# Minibinder variants against the LTD domain of IFB-1

The binder covered the N-terminal strand, and the loop just after it, of the LTD domain of the *Caenorhabditis elegans* intermediate filament protein ifb-1. Nothing here was measured; every structure and outcome is a computed prediction.

Target sequence: TKTTFQRSAKGNVTISECDPNGKFIKLENSHRNKDENVGEHKIRRKLDGRREIVYSIPANVVIKPGKNLTIYARDQGGINNPPESLVFDGENTWGIGANVVTSLVNKDGEERATHTQKT

Starting minibinder, 79 residues: MSPEELRIYRNMLKETLREVNREIKEADPETRKRLKKAKKRVKRQIKAPEITPAAFKRIMRIAKEAGSGYIHEIEFQDN

The binder's C-terminal strand ran antiparallel to the target strand. Binder I71, E73, E75, Q77 and N79 made backbone hydrogen bonds with target A9, R7, F5, T3 and T1, respectively. From the binder's first helix, E5 and E19 formed salt bridges with target K2 and K10. Each mutant was compared with the parent sequence, meaning the best design up to that point, and all swaps refer to the binder.

## The paired strand and the loop leading into it

E73H/F76T scored below the parent sequence. Binder E73 had formed a salt bridge with target R7, and binder F76 had rested against target T4. The mutant could not be placed reliably on the target, so the loss of the negative charge or of the aromatic ring is only a possible cause.

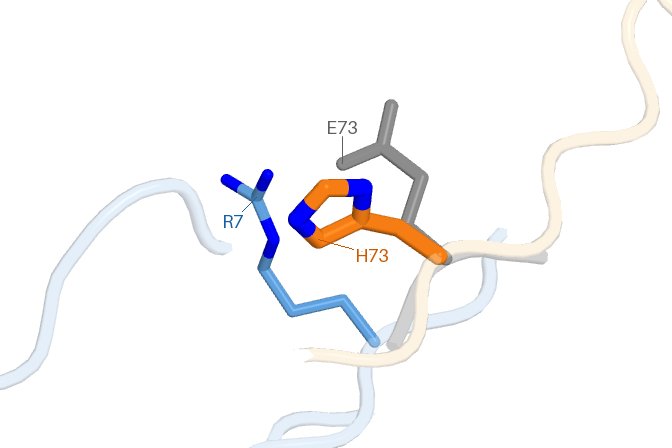
E73H beside target R7, with the old side chain in gray, the new one in orange and the target in blue. Dashes in these pictures mark polar contacts in a single prediction; the text counts only contacts that most of the models share.

G69S/I71Y was predicted to be neutral. Binder S69, in the loop, and Y71, on the strand, kept the backbone bonds to target G11 and A9. The tyrosine reached beyond A9 to touch target S8 and T14, while the salt bridge from binder E5 to target K2 disappeared. The wider contact brought no net gain.

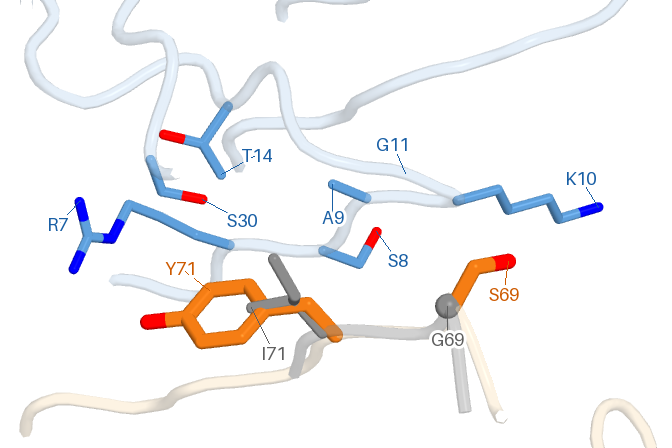
G69S/I71Y with target S8, A9, G11 and T14.

G69F/I71Y was predicted to impair binding. No dependable pose remained to show what became of the bonds to target G11 and A9. This mutant differed from the previous one only at position 69, which suggests that, alongside Y71, the loop accepted a small serine more readily than a bulky ring.

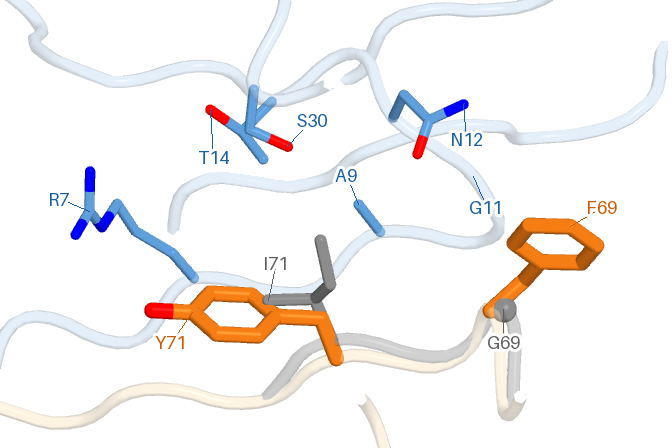
G69F/I71Y near target A9, G11, N12 and T14.

With I74L/N79Q, predicted affinity fell. Binder I74 had lain against target T4 and Q6, and binder N79 had paired with target T1 at the end of the strand. Both swaps were chemically mild, and the modelled complex was too uncertain to explain the drop.

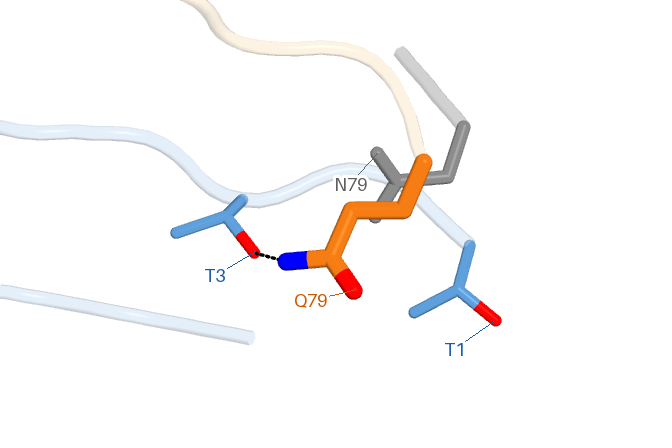
N79Q next to target T1 and T3.

L6Q/I71S scored far above the parent sequence and replaced it. Position 6, in the first helix, had no lasting contact with the target before or after. Binder S71 gave up the isoleucine's packing against target A9 but kept the backbone bond. Nearby, binder H72 gained a hydrogen bond to target Q6, and binder Y70 and E19 packed against target A9 and K10, respectively. A smaller side chain may have let the strand settle more closely, though the two swaps cannot be credited separately.

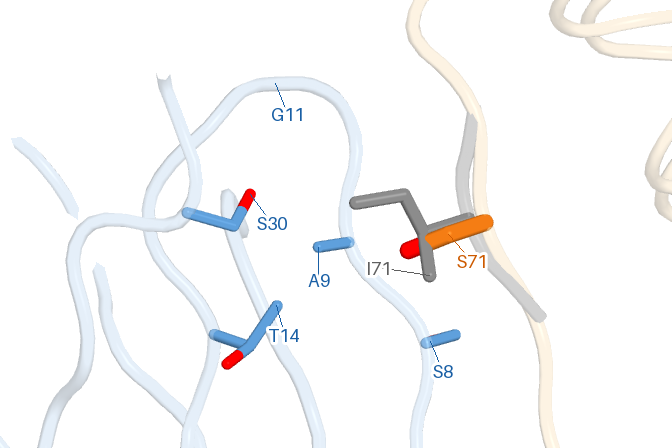
I71S among target S8, A9, G11 and T14.

## The strand opposite target T3 and F5

R22Y/Q77Y was predicted to be slightly beneficial and was carried forward. Binder R22, in the first helix, had held a positive charge close to target K10. The tyrosine made no stable contact there but may have relieved that repulsion. Binder Y77 kept the backbone bond to target T3 without the glutamine's packing against T3 and F5. Elsewhere, binder E75 gained a salt bridge to target R7 and binder H72 a hydrogen bond to target S8, while binder E5 lost its bridge to target K2.

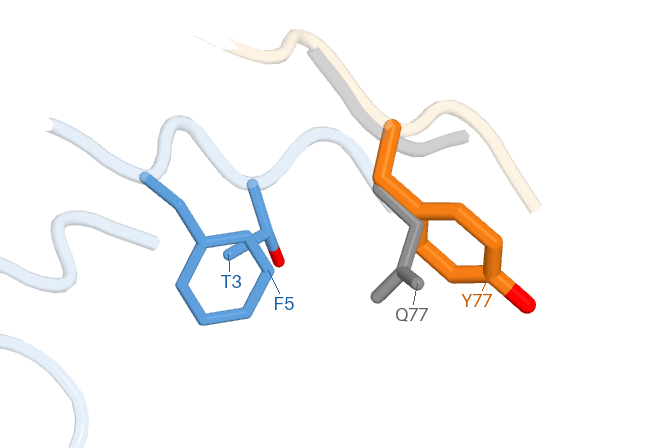
Q77Y opposite target T3 and F5.

K39R/Y77Q was predicted to be deleterious. Neither residue at position 39, in the second helix, engaged the target. The restored glutamine lay against target F5 again, and binder E5 and E19 bridged to target K2 and K10. However, binder Y70, H72 and E73 lost contacts with target K10, S8 and R7, respectively. These mixed changes did not clearly account for the result.

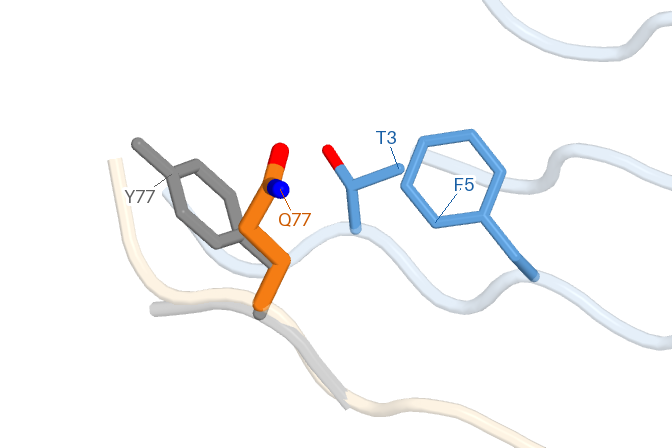
Y77Q with target T3 and F5.

A63L/Y77Q scored level with the parent sequence, which was retained. Position 63, in the third helix, formed no consistent target contact either way. Binder Q77 again met target F5, and binder E5 and D78 bridged to target K2, while binder I74 lost its packing against target Q6. Restoring the glutamine therefore did not always carry a penalty.

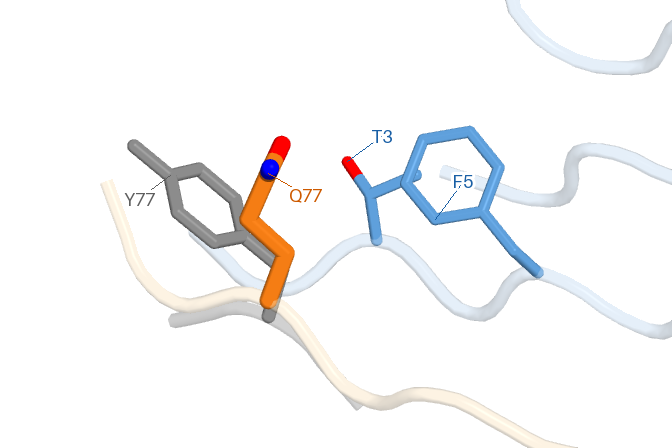
Y77Q alongside target T3 and F5.

## The middle of the strand

Predicted affinity fell steeply with H72Y/E75W. In the parent sequence, binder H72 had hydrogen-bonded to target S8, and binder E75 had combined a backbone bond to target F5 with a salt bridge to target R7. The mutant had no trustworthy pose. Larger aromatic side chains may have fitted this polar stretch poorly, and tryptophan could not replace the charge.

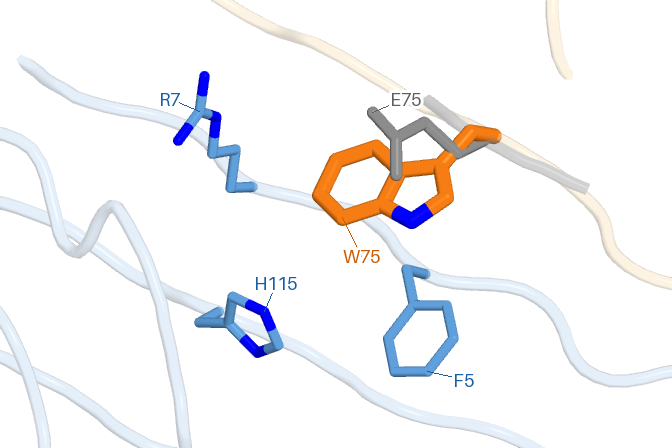
E75W near target F5, R7 and H115.

I74T/E75N scored far below the parent sequence. It put a smaller, polar residue where binder I74 had touched target Q6, and removed an acid that had paired with target R7. The binding geometry was again uncertain. Both mutants lacking E75 fared badly, which points to a role for that glutamate, although each carried a second swap.

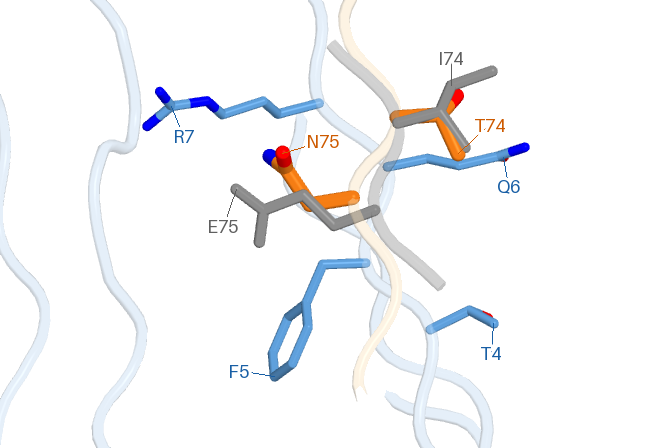
I74T/E75N across from target T4, F5, Q6 and R7.

K39R/I74L left predicted affinity essentially unchanged and was not kept. Leucine packed against target Q6 as isoleucine had, and binder R39 still had no regular target contact. Binder M12 gained packing against target Q6, and binder E5 and D78 bridged to target K2. A similar aliphatic side chain thus seemed acceptable at position 74, so the earlier drop with I74L/N79Q may have reflected N79Q or the different parent sequence.

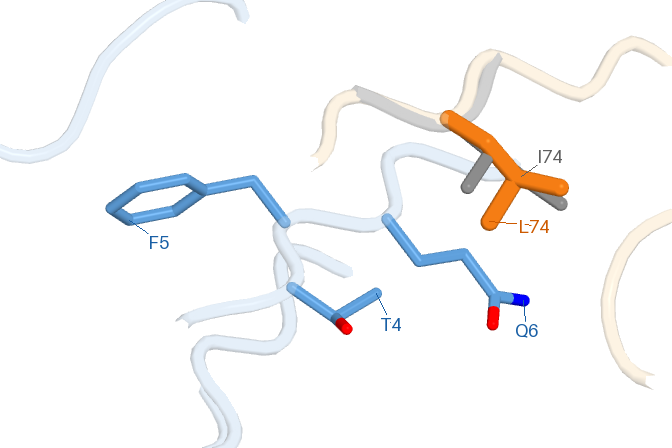
I74L beside target T4, F5 and Q6.

## The first helix and the neighbouring strand

I8N/M12T was predicted to be strongly deleterious. Both helix residues had only grazed the target, binder I8 at T4 and Q6, and binder M12 at Q6 and S8. The new asparagine hydrogen-bonded to target Q6, and the threonine still brushed it, but binder Y70, H72 and E73 lost contacts with target K10, S8 and R7. Asparagine and threonine are both poor helix formers, so they may have weakened the helix's support for the strand.

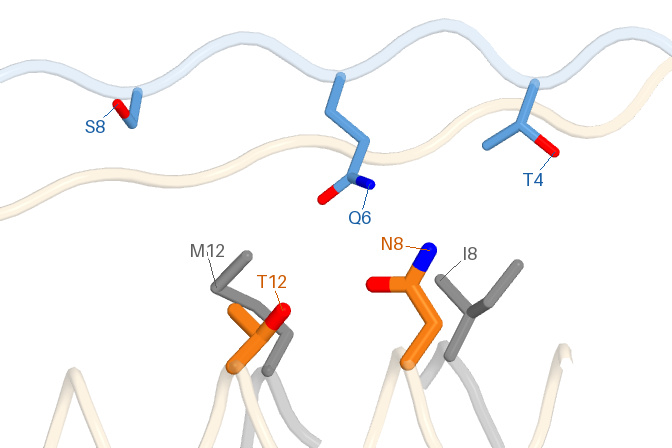
I8N/M12T facing target T4, Q6 and S8.

I8T/I59L scored below the parent sequence. Binder T8 kept a faint contact with target Q6 but none with T4, and position 59, in the third helix, had no persistent target contact in either form. Binder E5 regained its bridge to target K2. The contacts explained little, but this second setback with a polar residue at position 8 hinted that its hydrophobic character mattered.

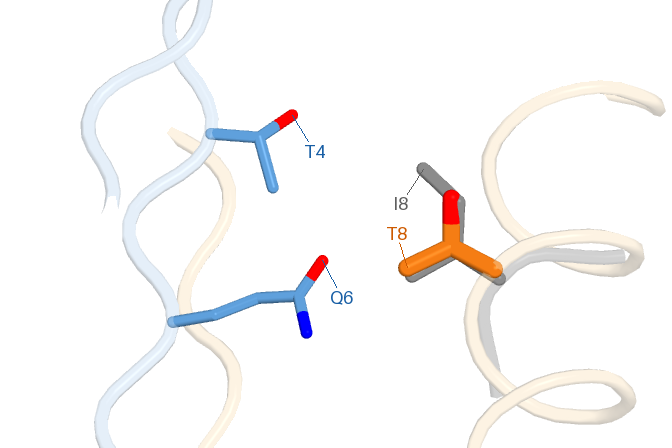
I8T near target T4 and Q6.

M12A/Y77Q was predicted to improve binding and became the parent sequence. Alanine gave up the methionine's light contacts with target Q6 and S8, while binder Q77 kept the bond to target T3 and regained packing against F5. Binder E5 bridged to target K2, and binder Y70 shifted from target K10 to S8, although binder H72 lost its hydrogen bond to S8. Since Y77Q had brought no gain in its other pairings, M12A was the likelier contributor, perhaps because alanine is small and favors a helix.

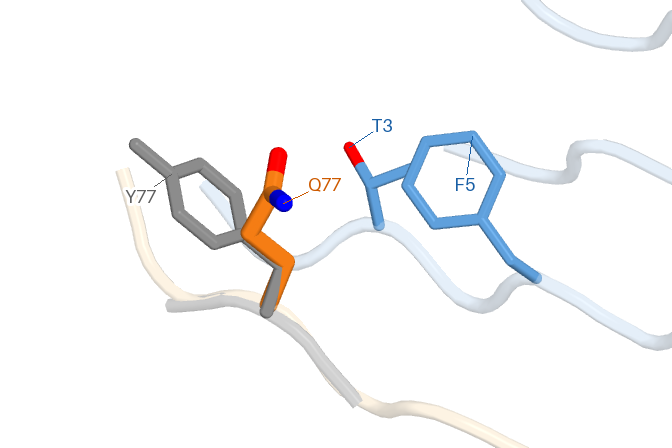
Y77Q across from target T3 and F5.

Q77I/N79H was predicted to be neutral, and the parent sequence stayed. At the tip of the strand, binder I77 and H79 preserved the backbone bonds to target T3 and T1, and isoleucine lay against target F5 as glutamine had. Binder R7 came near the like-charged target K118. The tolerance probably reflected how much this end relied on main-chain pairing.

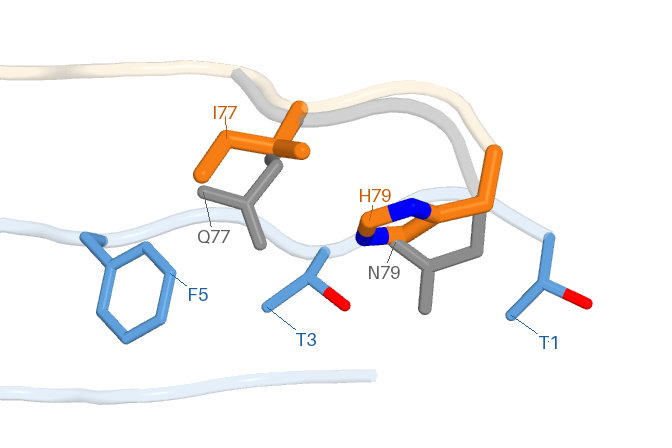
Q77I/N79H with target T1, T3 and F5.

## The interface as a whole

The best design was the M12A/Y77Q mutant, which scored far above the start. It differed from the starting sequence by L6Q/M12A/R22Y/I71S, position 77 having returned to glutamine.

Final sequence: MSPEEQRIYRNALKETLREVNYEIKEADPETRKRLKKAKKRVKRQIKAPEITPAAFKRIMRIAKEAGSGYSHEIEFQDN

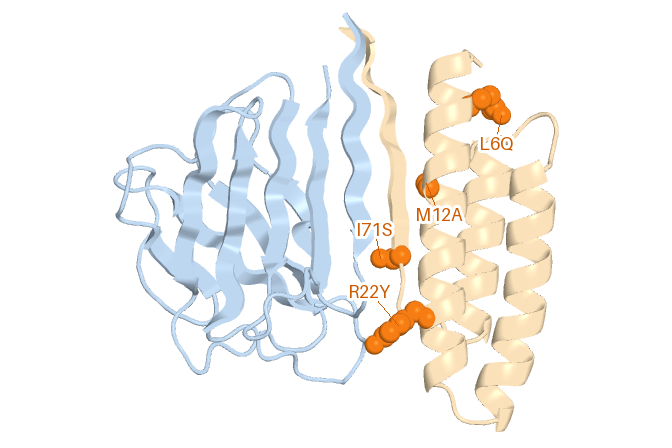
The final complex, with the target in pale blue, the binder in pale orange and the side chains that differ from the start as orange spheres.

In the confidently predicted final complex, binder positions 69, 71, 73, 75, 77 and 79 carried the interface through backbone bonds running from target G11 to T1. Because swaps came in pairs, most side-chain preferences are inferences. The predictions favored small residues at 69 and 71, histidine at 72 beside target Q6 and S8, and glutamates at 73 and 75 near target R7. They also favored isoleucine or leucine at 74 against target Q6, and keeping phenylalanine at 76 against target K2 and T4. Positions 77 and 79 were more permissive.

In the binder's first helix, the favored combination was glutamine at 6, isoleucine at 8, alanine at 12 and an uncharged residue at 22, with glutamates at 5 and 19 facing target K2 and K10. The predictions argued against a bulky ring at 69, polar residues at 8, large aromatics at 72 and 75 together, and removing either acid near target R7.